Editing an antibody against a DUF559 protein

The starting design is an antibody Fv, a pair of heavy-chain and light-chain variable domains, modelled against a DUF559 domain-containing protein from an unclassified Asticcacaulis. It straddles a target strand and the helices beside it. All structures and changes in binding here come from computation, not experiment.

Target, possibly one domain of the protein: MSLPERLLWARLKHRDKGLPVFKRQYPFAPYVFDFYCAKLKLIIEIDGWSHNVGDQPEKDEFRDAFLLERGFEIMRISAQDILSDPDDIADGIYRYTAERVRQRH

Starting design: VH: DVQLQESGPGLVKPSQSLSLTCTVTGYSITSHNDWNWIRQFPGNELEWMGYIRSKGKTEYNPSLKSRISITRDTSKNQFFLQLNPVTTEDTATYYCARTNKFILYIDYWGQGTLVTVSA VL: DIKMTQSPSLMSASPGEKVTMTCSASSSLSSIYWYQQKPRSSPKPWIYLTRKLTSGVPARFSGSGSGTSYSLTISSMEAEDAATYYCQQSYSLPYTFGAGTKLEIK

Computed backbone of the complex, before any changes:
Amino acid sequence: MSLPERLLWARLKHRDKGLPVFKRQYPFAPYVFDFYCAKLKLIIEIDGWSHNVGDQPEKDEFRDAFLLERGFEIMRISAQDILSDPDDIADGIYRYTAERVRQRH
Amino acid sequence: DVQLQESGPGLVKPSQSLSLTCTVTGYSITSHNDWNWIRQFPGNELEWMGYIRSKGKTEYNPSLKSRISITRDTSKNQFFLQLNPVTTEDTATYYCARTNKFILYIDYWGQGTLVTVSA
Amino acid sequence: DIKMTQSPSLMSASPGEKVTMTCSASSSLSSIYWYQQKPRSSPKPWIYLTRKLTSGVPARFSGSGSGTSYSLTISSMEAEDAATYYCQQSYSLPYTFGAGTKLEIK
Repeated sequence: MSLPERLLWARLKHRDKGLPVFKRQYPFAPYVFDFYCAKLKLIIEIDGWSHNVGDQPEKDEFRDAFLLERGFEIMRISAQDILSDPDDIADGIYRYTAERVRQRH
Repeated sequence: DVQLQESGPGLVKPSQSLSLTCTVTGYSITSHNDWNWIRQFPGNELEWMGYIRSKGKTEYNPSLKSRISITRDTSKNQFFLQLNPVTTEDTATYYCARTNKFILYIDYWGQGTLVTVSA
Repeated sequence: DIKMTQSPSLMSASPGEKVTMTCSASSSLSSIYWYQQKPRSSPKPWIYLTRKLTSGVPARFSGSGSGTSYSLTISSMEAEDAATYYCQQSYSLPYTFGAGTKLEIK
């Protein structure tokens, strides 16, 4: 796992304050999600500096359309934002997921 | 729950400055998300004007860059719009709104305030 | 700037009819957002991430599309659905909106 992934995972694996359960490196063939919350069908993808070639915006659109059609939500978070303040990012995820759990209809 | 409310003068003379306040309740403007100004012209066209981020960085619509300033007072949980100078073409209903930083969705809108620019 | 083009600008439907309106973008997007606006009211969040309904939106609404072509569908028109609908992109700054589709009840 990259450094941004490790920093965020260290905070997501805690269950404090009712944070929903996240899994890391969740397989959904042919894809692997950085983090996934099954309760909300919420995918978290770390965006930014990646060893993967960022040369396929069209394929990302196709993947996103495919996943959205199947009821997933996709959250993209900058690797740079995580590196600069991982606690802030984790708190933002907590607040978003708490709103979504309350609004689950 | 999160609420946004616009306030400010409804009438401004051409060549002067338009100043509006957005008061936010139920969520701290420094916690997360982007805090936008959006306007709707008499013909119903919507225009995103700019935002101030939770950490204070601003981004403006290039069409307004020389005339717009968005600032905030975190102690009052308020953010502000300044548009200077204005013309009659700036007559519109002005909304403040929150963008969810992670989904990029404008999920809360204020009620809107009509600003008429006329001599 | 990414231009969002909505069609038609005005349409009418009788109760029970299926309604489809379109939104096209000048360049490919990953998703779009829809807002409902009634007279003398602010836009209301309606559909996010192309197809997800916001809380309280009736199940007769759906969204679809990808790339440059998107749509909003009402499976069976009701009088309360008469409103103007706007699409919006957040793929790049500045955020931009379509000109709206005004939907009237016959």

Numbering runs sequentially along each chain, and residues without a heavy-chain or light-chain label belong to the target. Heavy-chain CDR-H3 lies on Met75 and Ile77 in the strand and Gly92 and Tyr96 in a helix, with CDR-H1 against that same helix. The light-chain loops reach Glu61, Leu68, Glu69 and Glu73. Each mutant is built on the best design so far, called the working design.

We begin in CDR-H1 with heavy-chain Ser31Tyr + His32Tyr. The serine grazes Asp88 and Arg95, while the histidine lies against Asp88, Asp91, Gly92 and Arg95, hydrogen bonding to Asp91 and the Gly92 backbone. This mutant is expected to be a much stronger binder and becomes the working design. Heavy-chain Tyr31 rests on Arg95, and heavy-chain Tyr32 contacts Ile89 and hydrogen bonds to Asp81. Elsewhere, heavy-chain Phe102 reaches Ile93, and hydrogen bonds join heavy-chain Tyr27 to Arg95 and light-chain Tyr48 to Arg100. Glu99 loses both a salt bridge and an acidic neighbour. The two rings probably seat the loop better, though neither can take sole credit.

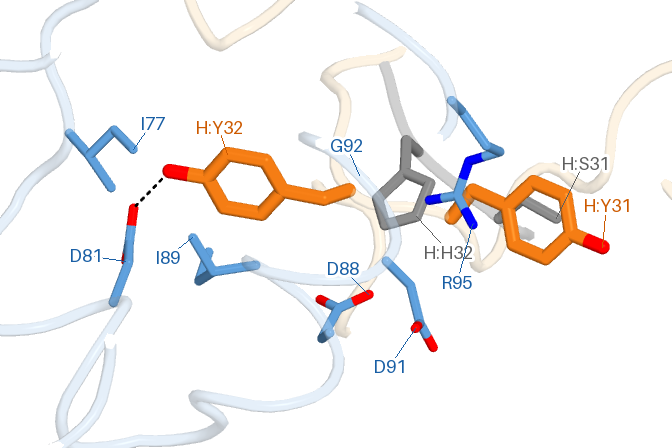
Heavy-chain Ser31Tyr + His32Tyr near Asp81, Ile89 and Arg95, with old side chains gray, new ones orange and target residues blue. Each close-up shows one of several predicted models, with close polar atoms joined by dashes; only those that persist from model to model count as bonds in the text.

In light-chain Ser30Lys + Tyr48Arg, the serine being replaced skims Glu61, Asp64 and Leu68, and the framework tyrosine lies on Glu73 and hydrogen bonds to Arg100. The pair ranks far worse, with no reliable bound arrangement. An arginine might suit Glu73, but it gives up the ring and could repel Arg100.

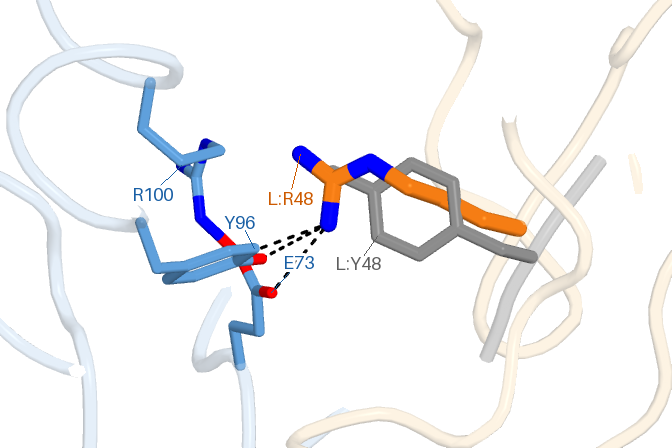
Light-chain Tyr48Arg beside Glu73, Tyr96 and Arg100.

Heavy-chain Ile103Phe + Tyr108His changes an isoleucine resting on Tyr96 and a tyrosine at the edge of Glu99. It ranks about the same and is not kept. The phenylalanine spreads over Glu73, Ile74, Met75 and Tyr96, while the histidine finds no lasting partner. Losses elsewhere, including hydrogen bonds to Arg95 and Arg100, may cancel the extra packing.

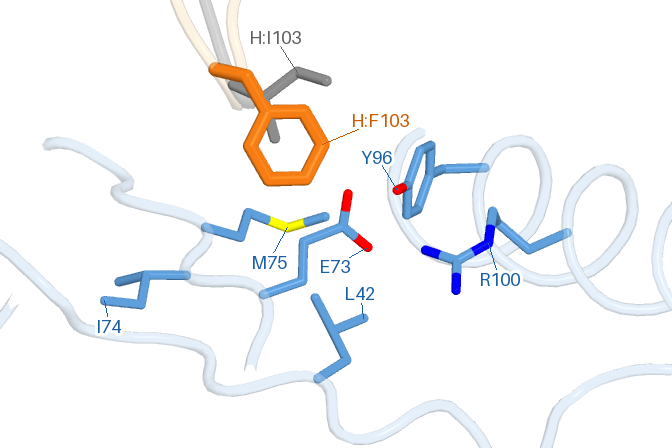
Heavy-chain Ile103Phe among Glu73, Ile74, Met75 and Tyr96.

Light-chain Ser31Ile + Tyr48Trp replaces a serine brushing Leu68 and the tyrosine between Glu73 and Arg100. The result is a poorer predicted binder, and it is dropped. The isoleucine sits on Leu68, and the tryptophan touches Glu73 and Arg100 without the hydrogen bond. Light-chain Lys52 now lies near the like charge of Arg100, and heavy-chain Tyr27 loses its bond to Arg95. Added bulk apparently fails to repay these costs.

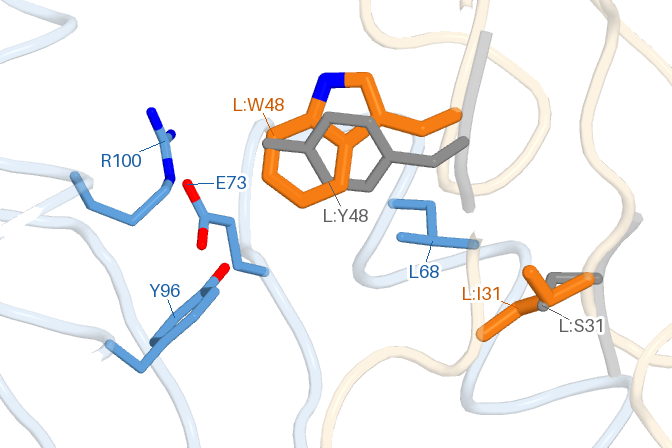
Light-chain Ser31Ile + Tyr48Trp with Leu68, Glu73 and Arg100.

Heavy-chain Lys55Arg + Ile103Val alters the CDR-H2 lysine that forms a salt bridge with Asp85, along with the isoleucine on Tyr96. Together they are predicted to be very harmful, leaving the antibody without a dependable placement. Both edits are chemically conservative, and the contacts offer no clear explanation.

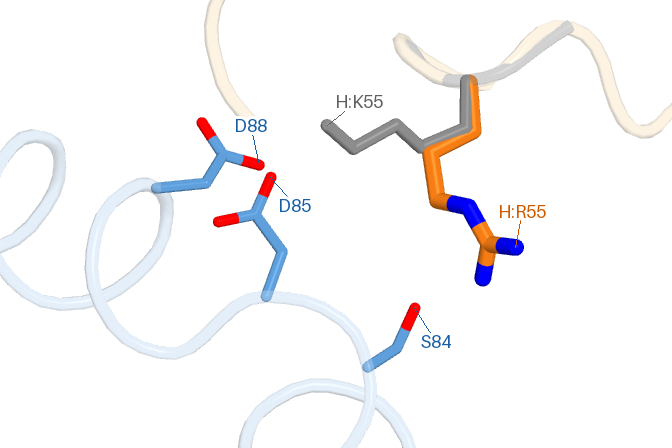
Heavy-chain Lys55Arg, overlaid on the working design's pose, near Ser84, Asp85 and Asp88.

Heavy-chain Lys101Thr + Phe102Met edits the middle of CDR-H3. The lysine pairs with Asp81. The phenylalanine nestles among Met75, Ile77, Gly92 and Ile93, its backbone hydrogen bonding to that of Arg76. This mutant ranks far worse and yields no convincing complex. Threonine cannot make the salt bridge, and flexible methionine may fill the hydrophobic patch less well than a ring.

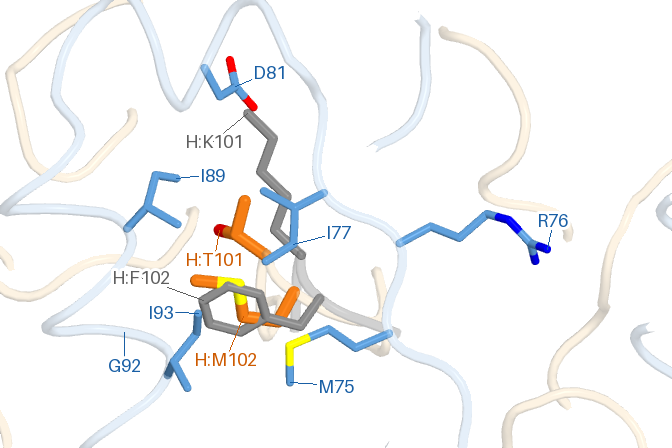
Heavy-chain Lys101Thr + Phe102Met with Met75, Ile77, Asp81 and Ile93.

Light-chain Ser28Thr + Tyr48Asp exchanges a serine hydrogen bonded to Glu61 and, again, the tyrosine spanning Glu73 and Arg100. A much weaker binder is expected. The threonine only grazes Glu61, the aspartate holds on to nothing, and light-chain Lys52 loses its bond to the Gly71 backbone. A restored salt bridge to Glu99 does not rescue it. A site flanked by opposite charges may prefer a neutral tyrosine, although each replacement has come with a second edit.

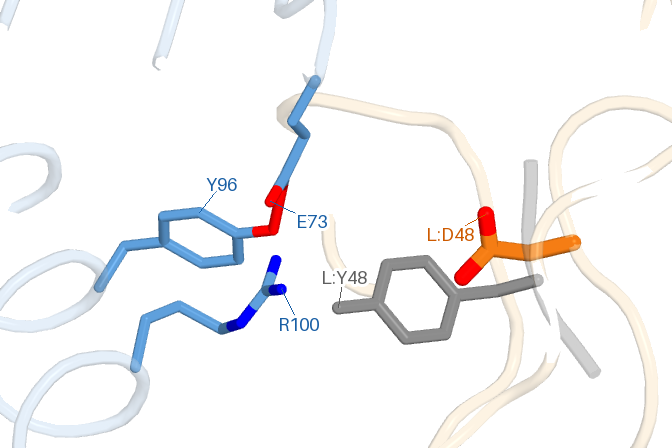
Light-chain Tyr48Asp with Glu73, Tyr96 and Arg100.

Heavy-chain Ile103Val + light-chain Ser31Tyr revisits the isoleucine on Tyr96 and the serine just short of Leu68. It ranks better, and both edits enter the working design. The new tyrosine lies across Asp64 and Leu68 and hydrogen bonds to Asp64 and Arg76, linking helix and strand. The valine makes only glancing contact, but heavy-chain Phe102 now reaches Tyr96 and heavy-chain Tyr108 bonds to Glu99. The new tyrosine is the likelier contributor, offering polar bonds that isoleucine could not. Valine's acceptance here also casts suspicion on heavy-chain Lys55Arg in the earlier pairing.

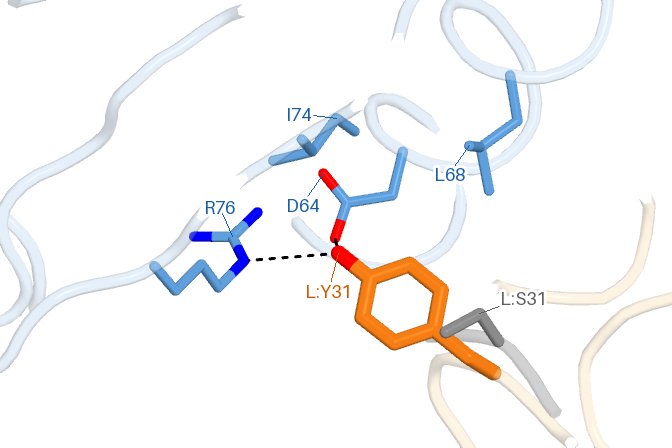
Light-chain Ser31Tyr with Asp64, Leu68, Ile74 and Arg76.

Heavy-chain Tyr27Trp + Tyr108Trp enlarges two tyrosines, hydrogen bonded to Arg95 and Glu99 respectively. The mutant is a far poorer predicted binder, with no trustworthy pose. Tryptophan lacks the hydroxyl and may be too broad for one or both sites.

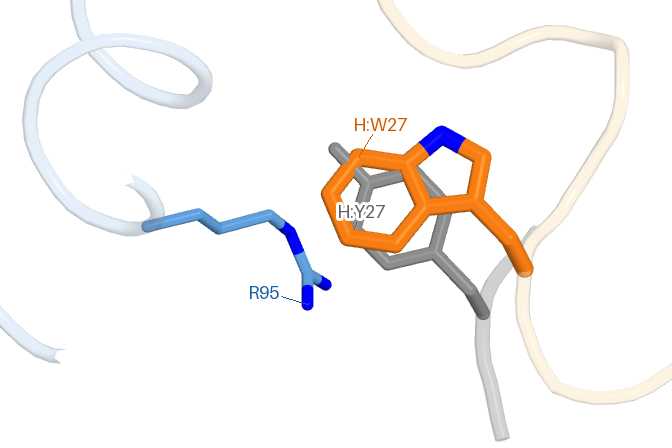
Heavy-chain Tyr27Trp beside Arg95.

Heavy-chain Phe102Ile + light-chain Leu49Arg changes the ring in the hydrophobic patch and a leucine lying against Leu68. This combination is predicted to be very harmful, and its position on the target is uncertain. Isoleucine, like methionine, may be unable to match the ring's coverage, while arginine brings charge to a greasy contact.

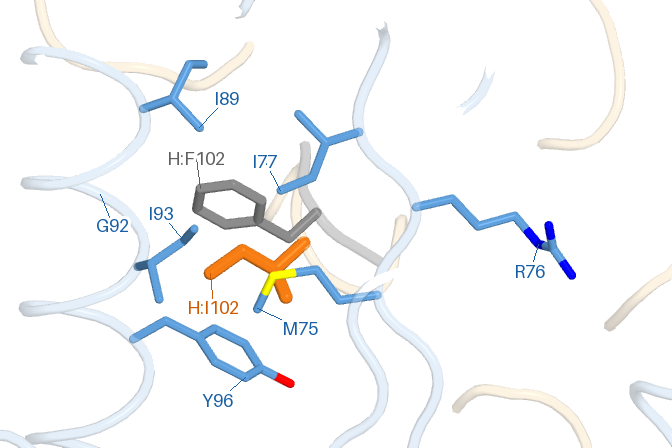
Heavy-chain Phe102Ile, overlaid on the working design's pose, among Met75, Ile77, Ile93 and Tyr96.

Light-chain Tyr31Glu + Arg51Tyr swaps the tyrosine linking Asp64 and Arg76, and an arginine that lies along Leu68 and Glu69 and bonds to the Leu68 backbone. It ranks far worse. The antibody adopts a different pose in which neither new residue keeps hold of the target. Plausibly, the glutamate is repelled by Asp64, and the lost positive charge had suited this acidic helix.

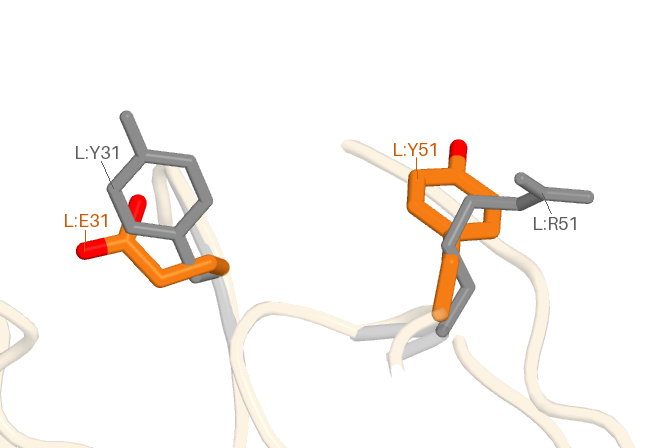
Light-chain Tyr31Glu + Arg51Tyr, with the working design overlaid on the mutant's pose and no target residue near enough to draw.

Heavy-chain Asp34Asn + light-chain Arg51Tyr takes an aspartate with no persistent target contact and the same arginine on Leu68 and Glu69. Again a much weaker binder is expected, this time without a credible pose. The shared edit points toward the arginine, although the aspartate could matter for its own loop's shape.

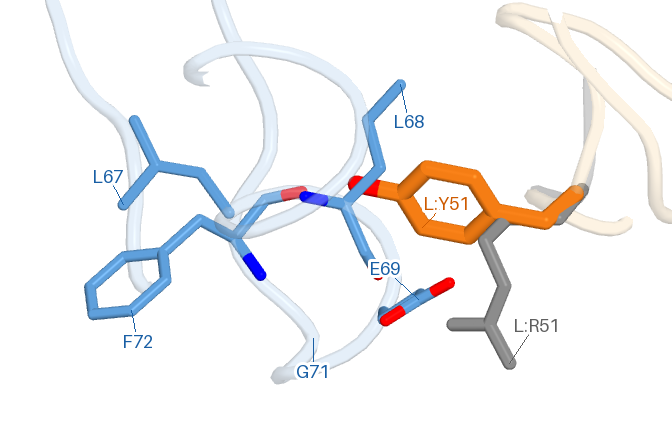
Light-chain Arg51Tyr, overlaid on the working design's pose, near Leu68, Glu69 and Gly71.

Heavy-chain Tyr32Phe + Lys101Gly involves two partners of Asp81: a hydrogen-bonding tyrosine that also touches Ile89, and a salt-bridging lysine. The mutant ranks far worse, and no binding mode is well supported. Neither replacement side chain can bond to Asp81, and glycine may also loosen CDR-H3.

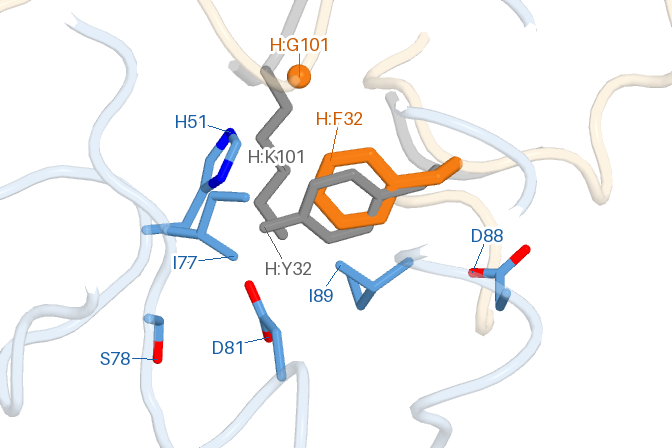
Heavy-chain Tyr32Phe + Lys101Gly with Ile77, Asp81 and Ile89.

Heavy-chain Tyr31Arg + Tyr32His replaces the ring on Arg95 and its neighbour on Asp81 and Ile89. These edits are predicted to be very harmful, and the complex cannot be placed reliably. The arginine would face another positive charge, and the shorter histidine did not bond to Asp81 in the starting design.

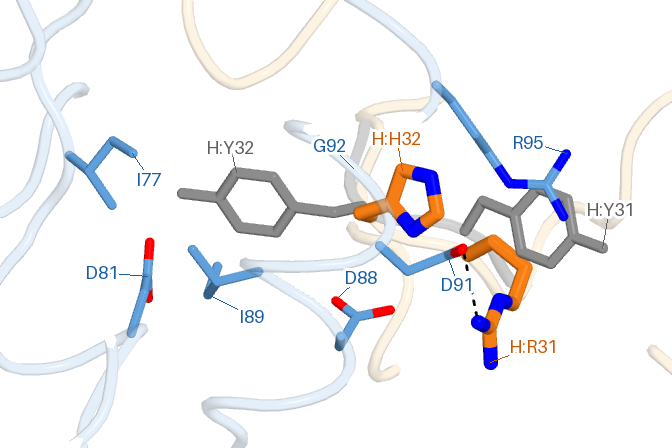
Heavy-chain Tyr31Arg + Tyr32His with Asp81, Asp88, Ile89 and Arg95.

Light-chain Arg51Ser + Lys52Tyr edits the arginine along Leu68 and Glu69 and the lysine bonded to the Gly71 backbone. The outcome is a far poorer predicted binder. The tyrosine does contact Leu68 and Glu73 and bonds to the Phe72 and Glu73 backbones, but the serine scarcely reaches Leu68. The pose shifts, costing light-chain Tyr31 its contact with Leu68, light-chain Tyr48 its packing on Glu73, and heavy-chain Tyr108 its bond to Glu99. Local gains seem not to offset the disturbance around them.

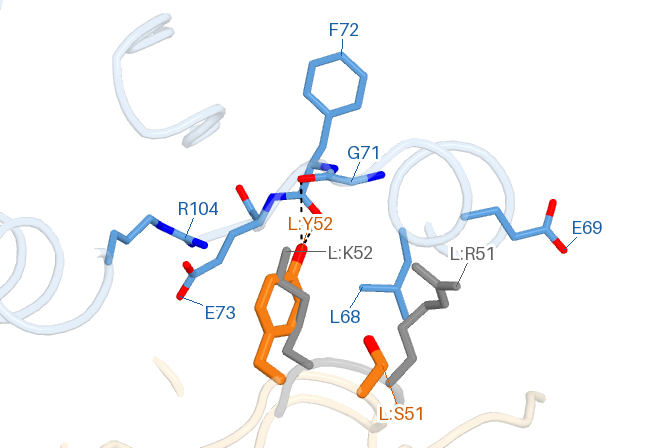
Light-chain Arg51Ser + Lys52Tyr with Leu68, Glu69, Phe72 and Glu73.

Heavy-chain Tyr31Arg + Lys101Gln changes the tyrosine on Arg95 and the lysine paired with Asp81. It ranks far worse, with no settled pose. Glutamine keeps much of lysine's length but not its charge, and repulsion from Arg95 is again a possible cause.

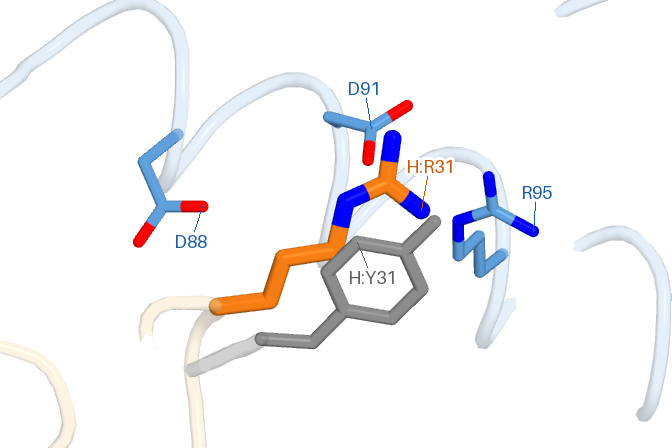
Heavy-chain Tyr31Arg near Asp88, Asp91 and Arg95.

Heavy-chain Asn33Gln + light-chain Lys52Leu replaces an asparagine with no regular target partner and the lysine bonded to the Gly71 backbone. The pair is predicted to be helpful and is carried forward. The glutamine also stays clear of the target, while the leucine settles against Leu68 and Glu73. Heavy-chain Lys55 loses a salt bridge to Asp88 but keeps Asp85. The leucine's packing is the likelier reason, though an indirect effect of the glutamine is possible.

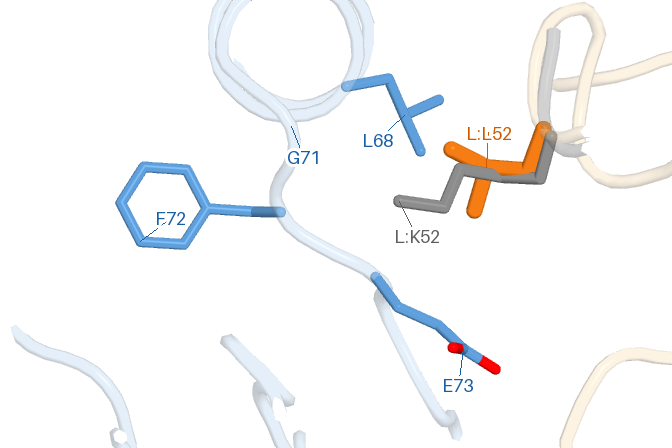
Light-chain Lys52Leu with Leu68, Gly71, Phe72 and Glu73.

That mutant is the best overall. It carries heavy-chain Ser31Tyr + His32Tyr + Asn33Gln + Ile103Val and light-chain Ser31Tyr + Lys52Leu, has a confidently modelled interface, and is expected to be a much stronger binder than the start.

Final design: VH: DVQLQESGPGLVKPSQSLSLTCTVTGYSITYYQDWNWIRQFPGNELEWMGYIRSKGKTEYNPSLKSRISITRDTSKNQFFLQLNPVTTEDTATYYCARTNKFVLYIDYWGQGTLVTVSA VL: DIKMTQSPSLMSASPGEKVTMTCSASSSLSYIYWYQQKPRSSPKPWIYLTRLLTSGVPARFSGSGSGTSYSLTISSMEAEDAATYYCQQSYSLPYTFGAGTKLEIK

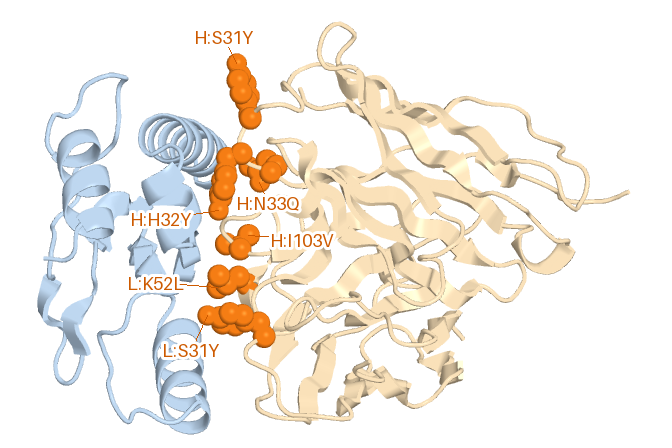
The final complex, with the target pale blue, the antibody pale orange and side chains that differ from the start as orange spheres.

Since all edits came in pairs, preferences at single positions are inferences. The predictions favor an aromatic ring at heavy-chain 102, filling the patch of Met75, Ile77, Gly92, Ile93 and Tyr96, with lysines at heavy-chain 101 and 55 for Asp81 and Asp85. They favor tyrosine where packing and polar groups meet: heavy-chain 31 and 27 on Arg95, heavy-chain 32 on Asp81 and Ile89, light-chain 31 between Asp64 and Arg76, and light-chain 48 between Glu73 and Arg100. Around Leu68, they favor leucines at light-chain 49 and 52 and a long arginine at light-chain 51 reaching Glu69. Heavy-chain 103 appears more forgiving of hydrophobic size. They argue against leaving Asp81 without partners, swapping interface tyrosines for tryptophan, and placing like charges beside Asp64, Arg95 or Arg100.